Interviewer: The target is a NUDIX hydrolase from Streptomyces, and the binder is an 81-residue minibinder. Here are the sequences we start from.
Target: MTDALLTPRQTWVHLLVWCPADTSNPRAEDQLWPRVLQVARGGEAGPPGVVLRPGESVQHAAERVAGALGLTLPPPPLRLLAVDQQPAEPGSLEQLGLVLDGGRLAADALPSCDCEGAHELVWTPVGELGRVALVHALRTLLLDVRPAVLWQGLPAARGSGQGAGGAR
Starting design: MNREKAKEFAKKFFPDVKDELEIEVLAMLVVLVGQGNGILKGSDDFDEKAIEKVLKKMGEEELEELIEQAKSLAERKRKEQ

Co-folded model of the target and the binder:
Amino acid sequence: MTDALLTPRQTWVHLLVWCPADTSNPRAEDQLWPRVLQVARGGEAGPPGVVLRPGESVQHAAERVAGALGLTLPPPPLRLLAVDQQPAEPGSLEQLGLVLDGGRLAADALPSCDCEGAHELVWTPVGELGRVALVHALRTLLLDVRPAVLWQGLPAARGSGQGAGGAR
Amino acid sequence: MNREKAKEFAKKFFPDVKDELEIEVLAMLVVLVGQGNGILKGSDDFDEKAIEKVLKKMGEEELEELIEQAKSLAERKRKEQ
Repeated sequence: MTDALLTPRQTWVHLLVWCPADTSNPRAEDQLWPRVLQVARGGEAGPPGVVLRPGESVQHAAERVAGALGLTLPPPPLRLLAVDQQPAEPGSLEQLGLVLDGGRLAADALPSCDCEGAHELVWTPVGELGRVALVHALRTLLLDVRPAVLWQGLPAARGSGQGAGGAR
Repeated sequence: MNREKAKEFAKKFFPDVKDELEIEVLAMLVVLVGQGNGILKGSDDFDEKAIEKVLKKMGEEELEELIEQAKSLAERKRKEQ
């Protein structure tokens, strides 16, 4: 029996919830750039999300996030937009983040938060996003390309995970 | 993010794109490329030299695809007006 069979990892299920430019507002140049829903607390912002529970499907976790925000998800199956892997560090578990398409909202939508500790929902223009995984998810959605697969927020380099040489 | 710097950069780097809305969308896509490569962080100023290095590493086909994506998005935005 080896500890290698029990690799501790925390999996996050995040939603990209977005709103296209508000074309009914003629004064807002920022209306050409989509906005993304984030949860702001303590001066930091990030996508809404939950930790995946033991035995829970990714679909069910996404439903928990949407339920906490009063949102209706797109019809299943949900589209995966990005996967981000953060290796373990002293005092923290390896983290695997999934970003799923949580759907588009109308420009005047008013989502609410029913979660403890989360205090403010904000609409963040694309040029002001600080989470690289969320940026890649937005790119996947806007450009209709393959989901991003990221290592510490960056696309995996060619040959990463192959070992030295990469022959054959 | 300094949208005006991104727009001026897009005009310089993609001089054959003349349409104002296409330039605006292309500037947005360039910002996404920078943010996605970890060289533009949230509200950081637009680092023109860093972005240029990333774009120059892209192949000609990838850059042409970026232009076509910008044109497609711009067309959709015009239809929404």
How does the starting design sit?

Designer: Helix 2 does most of the work. Its M28 and V31 lie against the target's W33, L29 meets L143, and L32 meets V126. Q35 hydrogen-bonds through its side chain to the backbone of V126 and L129, and G36 uses its own backbone to bond H136. E24 touches L32 and hydrogen-bonds W33. On helix 1, R3 pairs with D30, bonds the backbone of E29 and rests on W33. From helix 4, Q69 reaches L143. Everything here, structures and binding outcomes alike, is calculated; none of it is measured.

Interviewer: Which direction does binding move with M1H+Q35M?

Designer: Downward, by prediction. M1, in the loop before helix 1, loses its contact with the target's G127 when it becomes histidine. Q35, midway along helix 2, gives up its hydrogen bonds to the backbone of V126 and L129; the methionine keeps only nonpolar contact with L129 and V135. Lost polar bonding may be the cost, but the two changes come together, so neither can be blamed alone. The template stays as it is.

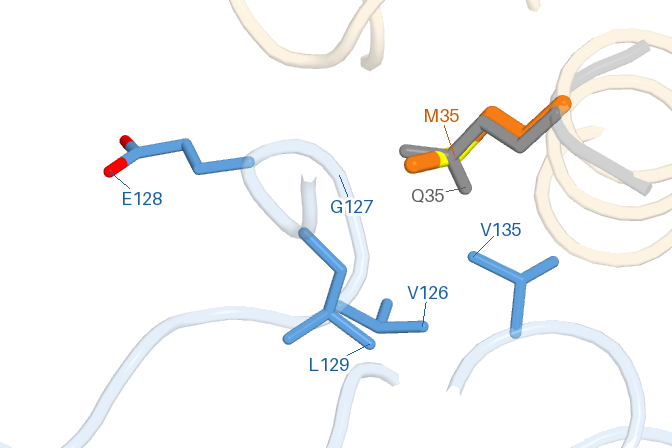
Close-up of Q35M, with the old side chain in gray, the new one in orange and the target's V126, G127, E128, L129 and V135 in blue. Dashes in these pictures mark polar contacts in a single prediction; the discussion ignores those that don't recur across predictions.

Interviewer: Say whether L73A raises binding.

Designer: It doesn't; the predicted binding drops. L73 is on helix 4, at the edge of the target's L142 and L143, and the contact is marginal both before and after. The interface therefore doesn't explain the loss. A smaller side chain may fill the space between binder and target less well, but that is a guess. The leucine stays in the template.

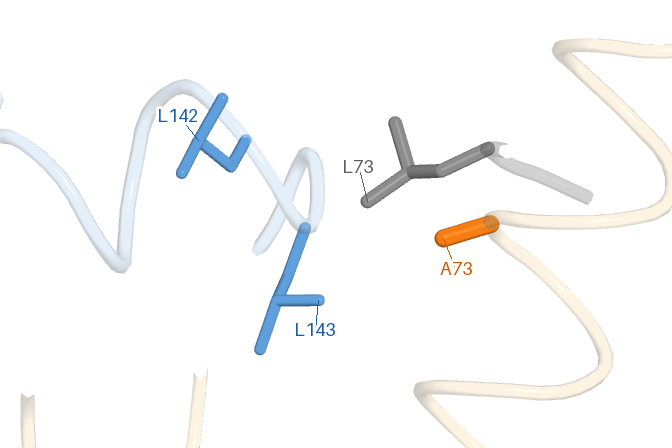
Close-up of L73A beside the target's L142 and L143.

Interviewer: Verdict on G36M?

Designer: Strongly beneficial, as modelled. G36 is on helix 2, where it has no side chain and offers only a backbone hydrogen bond to the target's H136. M36 instead lies against V135, H136 and R139. The likely reason is size: a long, nonpolar side chain covers target surface that glycine leaves bare. Nearby, L32 also gains contact with V135 and R139. This change stands alone, so it earns the credit, and M36 enters the template.

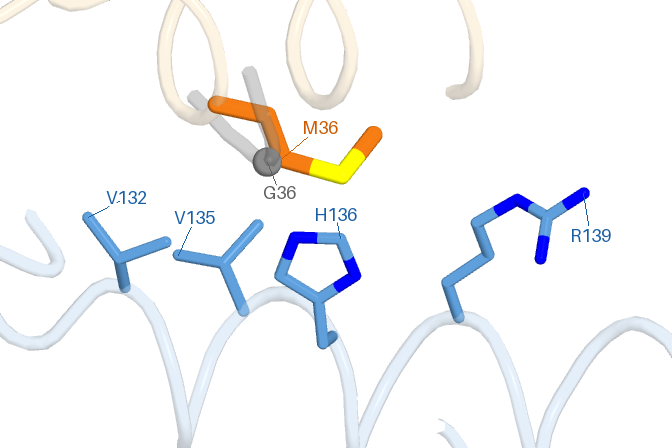
Close-up of G36M with the target's V132, V135, H136 and R139.

Interviewer: Is the R3K+V31E variant worth synthesizing if my goal is tighter predicted binding?

Designer: No, it is predicted to bind much worse. In the template, R3 on helix 1 pairs with the target's D30 and rests on W33, while V31 on helix 2 also lies against W33. With both changed, the model doesn't settle on a placement it trusts, so the new contacts can't be read. Putting a charged glutamate where valine met an aromatic ring is a plausible cause, though the pair isn't separated. Neither change is kept.

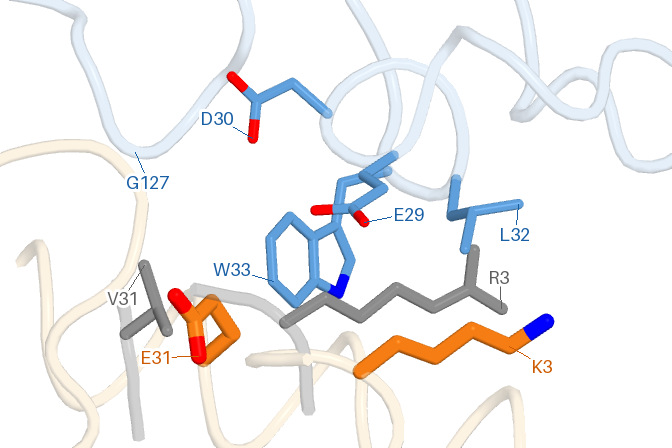
Close-up of R3K+V31E with the target's E29, D30, L32, W33 and G127.

Interviewer: Rate M36A+R76K as a modification to the binder's binding.

Designer: Harmful, most likely, by prediction. Alanine at 36 still touches the target's H136 but no longer reaches V135 or R139. On helix 4, R76 hydrogen-bonds through its side chain to the backbone of L142, and the lysine holds no steady contact. The shorter side chain at 36 probably leaves surface uncovered, with the lost bond at 76 as a possible second cost. The template keeps M36 and R76.

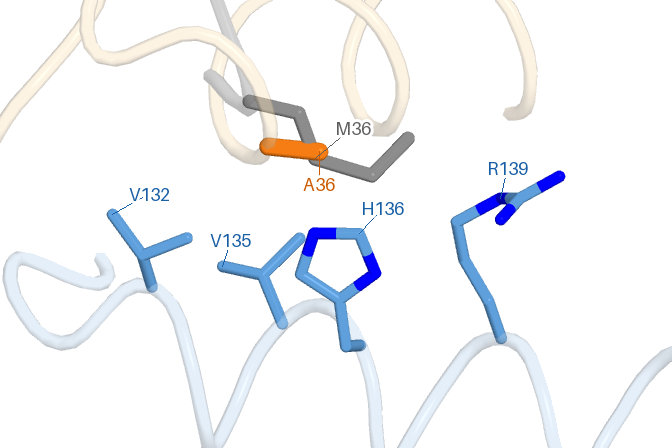
Close-up of M36A with the target's V132, V135, H136 and R139.

Interviewer: Up, down, or flat: binding after E24R+L32M?

Designer: Up, according to the model. Both positions are on helix 2. E24 touches the target's E29, L32 and W33 and hydrogen-bonds W33; R24 keeps only L32. L32 meets V135 and R139, whereas M32 meets those two plus V126 and L138. The longer, flexible methionine probably accounts for some of the gain, but the variant doesn't isolate it. Elsewhere, E80 on helix 4 now pairs with R104, while M28 loses L142. Both changes join the template.

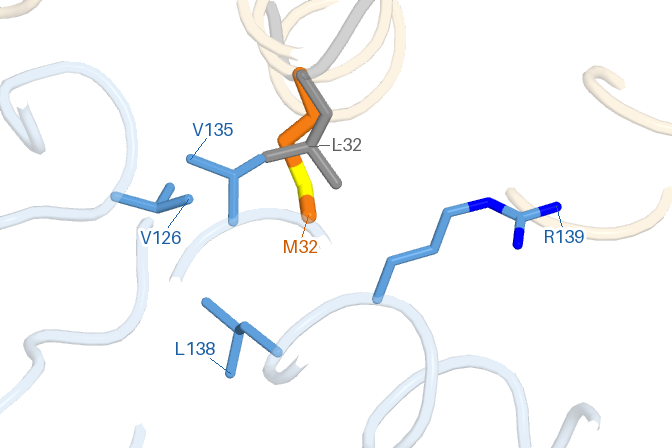
Close-up of L32M with the target's V126, V135, L138 and R139.

Interviewer: Which direction does binding move with Q69F+Q81S?

Designer: Sharply downward, by prediction. Q69 on helix 4 lies against the target's L143, and so does F69. Q81, at the very end of the chain, has only a slight contact with T23, which the serine loses. Nothing in those contacts accounts for so large a fall, and the pair can't be split. The template keeps both glutamines.

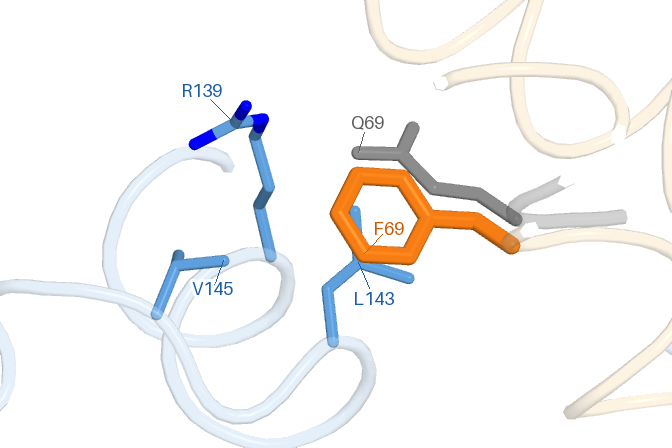
Close-up of Q69F with the target's R139, L143 and V145.

Interviewer: Say whether M36Q+R76W raises binding.

Designer: It doesn't; it is expected to lower it a great deal. Q36 still touches the target's V135 and H136 and even gains hydrogen bonds to H136 and R139. At 76, tryptophan loses the arginine's bond to the backbone of L142 and only grazes R104. So new polar bonds at 36 don't rescue the variant. One inference is that this patch prefers a nonpolar side chain to a polar one, though R76W may carry much of the harm. M36 and R76 stay.

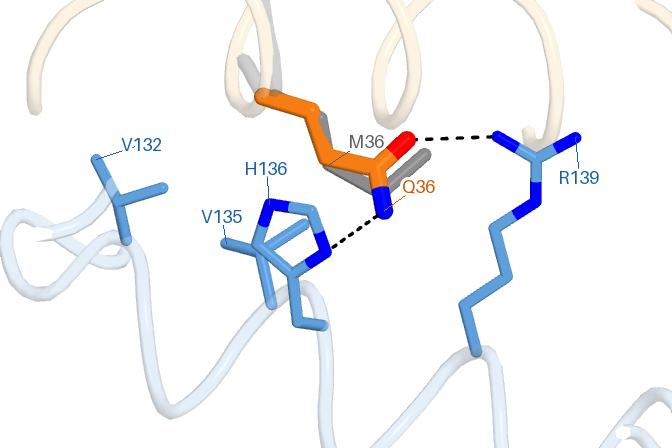
Close-up of M36Q with the target's V132, V135, H136 and R139.

Interviewer: Verdict on V30I+Q69E?

Designer: Neutral, as predicted. V30, on helix 2, has no steady contact with the target, and neither does I30. E69 keeps its place against L143 and adds a salt bridge with R139, as opposite charges would suggest. But E80 loses its salt bridge with R104, so one charge pair may simply offset the other. The template is unchanged.

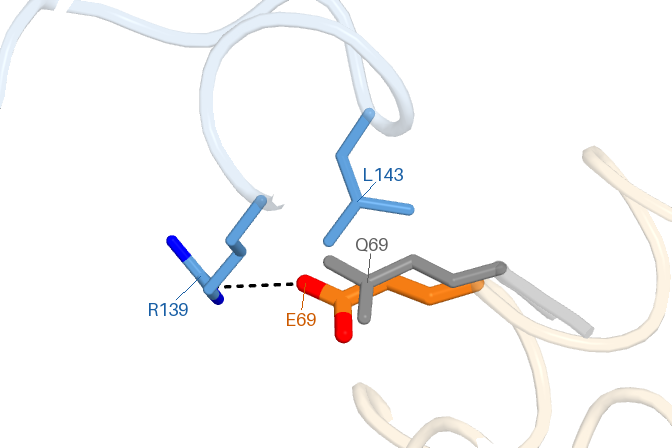
Close-up of Q69E with the target's R139 and L143.

Interviewer: Is the E4R+R24D variant worth synthesizing if my goal is tighter predicted binding?

Designer: Yes, likely worth it; the model expects a gain. E4, on helix 1, has no steady contact, while R4 forms a salt bridge with the target's E29. On helix 2, R24 lies against L32, and D24 hydrogen-bonds W33 instead. R3 now pairs with E29 as well, and A27 meets W33. Positive charge facing an acidic residue is the likeliest help, but the two changes share the credit. Both enter the template.

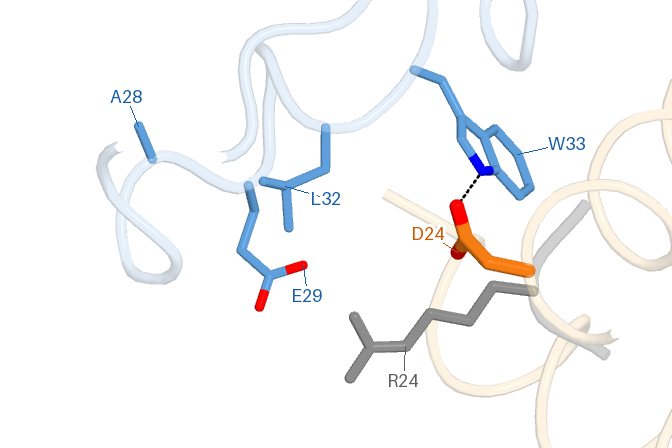
Close-up of R24D with the target's A28, E29, L32 and W33.

Interviewer: Rate R3W+Q35M as a modification to the binder's binding.

Designer: Harmful, most likely, by prediction. W3 still touches the target's E29 and W33, but it carries no charge to pair with E29 and it loses L32. M35 again swaps the hydrogen bonds to the V126 and L129 backbone for nonpolar contact, here with G127, L129 and V135. D24 and A27 also lose W33, and M28 loses V126. The missing positive charge is a reasonable suspect, not a proven one. R3 and Q35 remain.

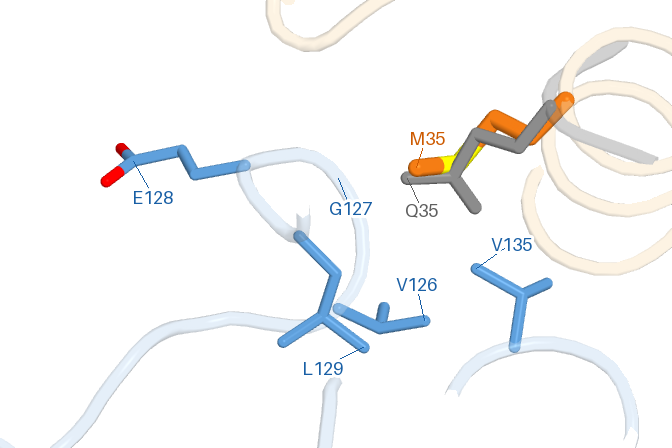
Close-up of Q35M, from the variant that also carries R3W, with the target's V126, G127, E128, L129 and V135.

Interviewer: Up, down, or flat: binding after N2L+G42R?

Designer: Flat, by prediction. Both residues are in loops. N2 has no steady contact, and L2 finds the target's G127. G42 lies close to G127, E128, L129 and G130, but only lightly, and R42 holds nothing steadily. R4 also loses its salt bridge with E29. The small gain and these losses may cancel. The template carries on without either change.

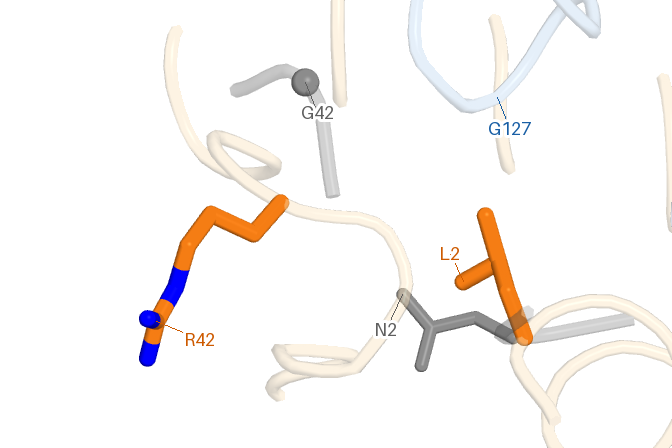
Close-up of N2L+G42R, with the old binder laid onto the new pose and the target's G127 shown.

Interviewer: Which direction does binding move with Q35M+E68S?

Designer: Nowhere; it is predicted to stay flat. M35 makes the same trade as before, backbone hydrogen bonds for contact with the target's G127, L129 and V135. Position 68, on helix 4, has no steady contact with either residue. R3 exchanges its salt bridge with E29 for a bond to that residue's backbone, K77 gains a bond to the backbone of A21, and A27 loses W33. Nonpolar contact may roughly repay the lost bonding at 35. The template keeps Q35 and E68.

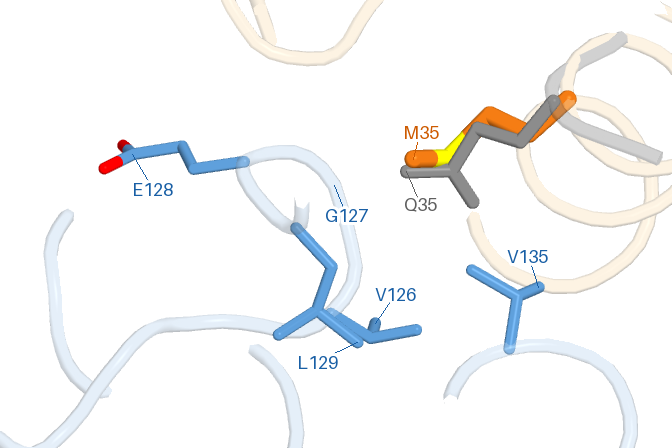
Close-up of Q35M, from the variant that also carries E68S, with the target's V126, G127, E128, L129 and V135.

Interviewer: Say whether Q35M+I67V raises binding.

Designer: It doesn't; modelled binding is flat. M35 touches the target's V126, G127, L129 and V135 without the glutamine's hydrogen bonds. I67, on helix 4, has no steady contact, and V67 has none either. R3 loses its salt bridge with E29 and A27 loses W33. As with E68S, the partner is away from the interface, so Q35M itself looks close to an even trade. Neither change is adopted.

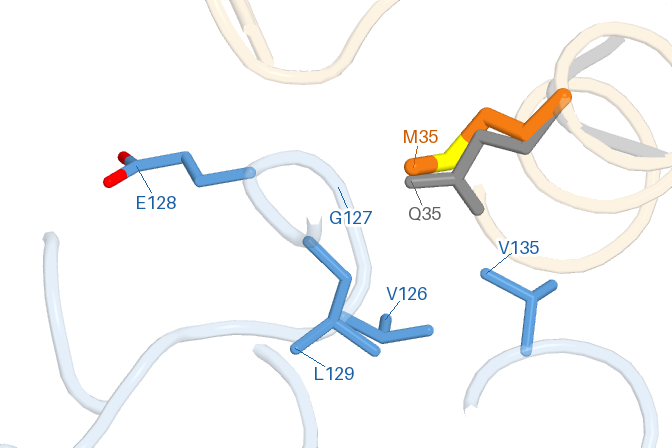
Close-up of Q35M, from the variant that also carries I67V, with the target's V126, G127, E128, L129 and V135.

Interviewer: Verdict on R3E+Q35V?

Designer: Strongly detrimental, as predicted. E3 touches the target's D30, Q31 and W33 and bonds the backbone of L32, but the arginine's salt bridge with E29 is gone. V35 reaches only G127 and V135, with no hydrogen bonds. The likeliest problem is charge: a negative residue now sits beside the acidic E29 and D30. The shorter V35 may add to it. The template keeps R3 and Q35.

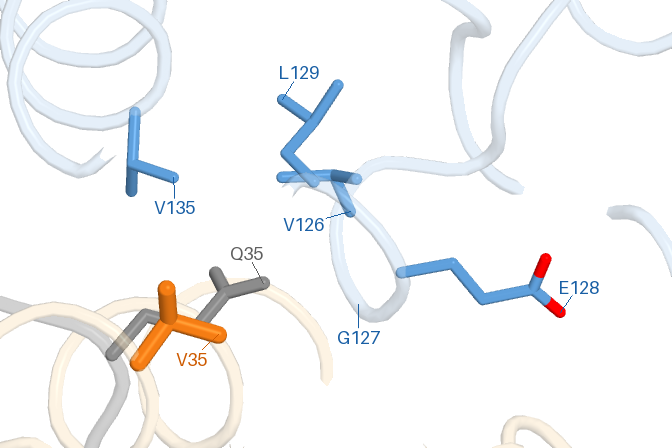
Close-up of Q35V with the target's V126, G127, E128, L129 and V135.

Interviewer: Is the A27P+R76I variant worth synthesizing if my goal is tighter predicted binding?

Designer: No, it is predicted to bind worse. A27 is within helix 2, against the target's W33, and P27 hardly meets that ring. I76 can't make the arginine's side-chain hydrogen bond to the L142 backbone. M1 gains backbone bonds with E29, Q31 and L32, yet R3 and R4 both lose their salt bridges with E29. Proline tends to disrupt helices, which may explain the shift, but the pair isn't separated. A27 and R76 stay.

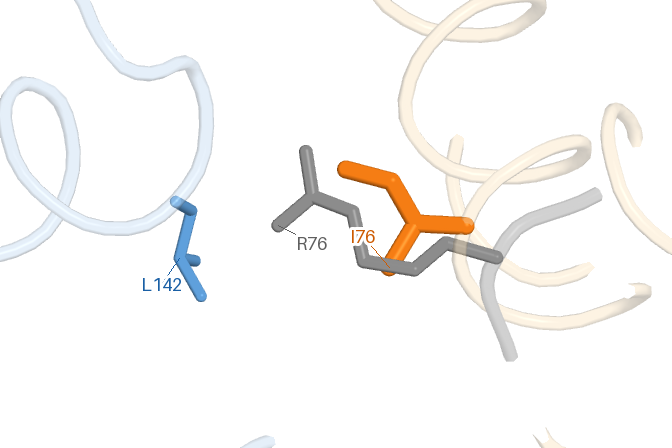
Close-up of R76I with the target's L142.

Interviewer: Rate Q69E+K77R as a modification to the binder's binding.

Designer: Neutral, most likely, by prediction. E69 again pairs with the target's R139 while keeping L143. On helix 4, K77 only brushes A21, and R77 does little more, adding a light touch on L32. A27 loses W33, which may offset the new salt bridge. The template is unchanged.

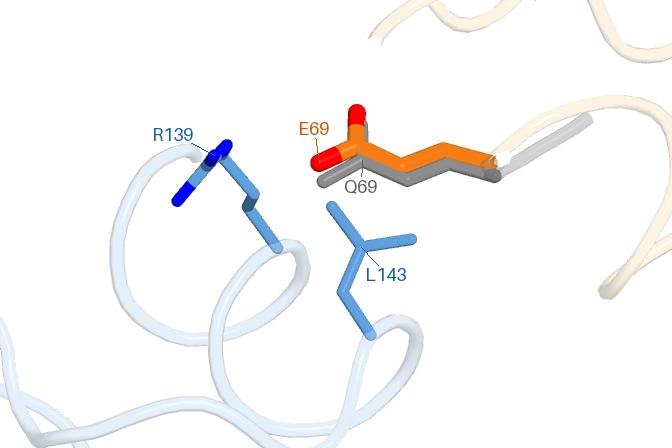
Close-up of Q69E, from the variant that also carries K77R, with the target's R139 and L143.

Interviewer: Up, down, or flat: binding after M36G+R76K?

Designer: Down, by prediction. Glycine at 36 restores the backbone hydrogen bond to the target's H136 but gives up the side-chain contact with V135, H136 and R139. K76 only grazes L142, without the arginine's bond. R4 loses E29 and A27 loses W33. Lost coverage at 36 is the likely main cost, in line with G36M, though R76K may contribute. The template keeps M36 and R76.

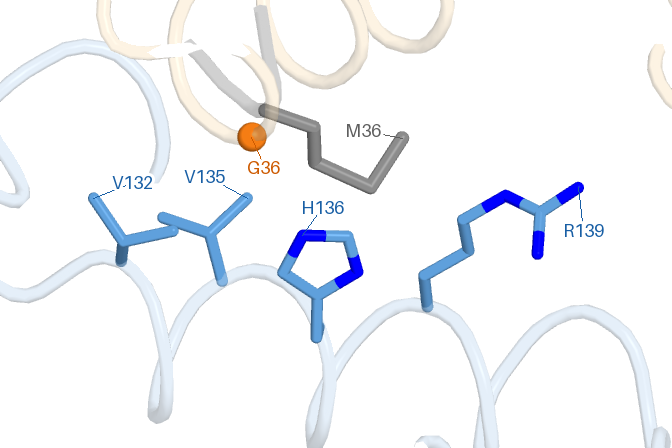
Close-up of M36G with the target's V132, V135, H136 and R139.

Interviewer: So which design is best overall?

Designer: The template as it now stands, carrying E4R, E24D, L32M and G36M relative to the start. It is predicted to bind far better than the starting design.
Final design: MNRRKAKEFAKKFFPDVKDELEIDVLAMLVVMVGQMNGILKGSDDFDEKAIEKVLKKMGEEELEELIEQAKSLAERKRKEQ

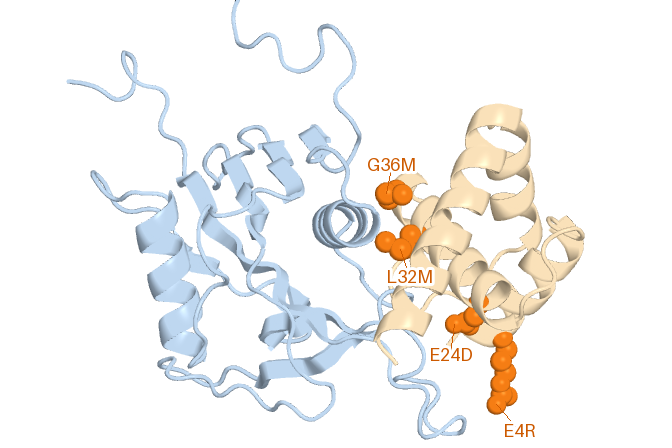
The whole final complex, with the target in pale blue, the binder in pale orange and the side chains that differ from the start as orange spheres.

Interviewer: What does this target want from a binder?

Designer: The predictions favor a helix laid along the target's V126, V135, H136 and R139, with long, nonpolar side chains. Position 36 is the clearest case: methionine beats glycine on its own, and alanine, glutamine and glycine all sit in losing pairs. Methionine at 32 looks helpful too, though it arrives with E24R.

Around W33, small nonpolar residues at 27 and 31 suit the surface; proline at 27 and glutamate at 31 both appear in losing pairs. Near E29 and D30, the predictions favor arginine at 3 and 4. Every replacement tried at 3 accompanies a loss, and the gain with R4 is shared with D24.

Position 35 is more tolerant. Glutamine bonds the backbone of V126 and L129, and methionine seems about as good when its partner is harmless, while valine appears only in a sharply worse pair. On helix 4, the predictions favor keeping L73, whose replacement by alanine is harmful by itself, and R76, whose replacements all fall in losing pairs. At 69, glutamine or glutamate looks acceptable, and phenylalanine is a risk.

What to avoid, then, is negative charge at position 3, short or polar side chains at 36, and trusting one new hydrogen bond or salt bridge to deliver a gain. Whether any of these designs really binds remains unknown.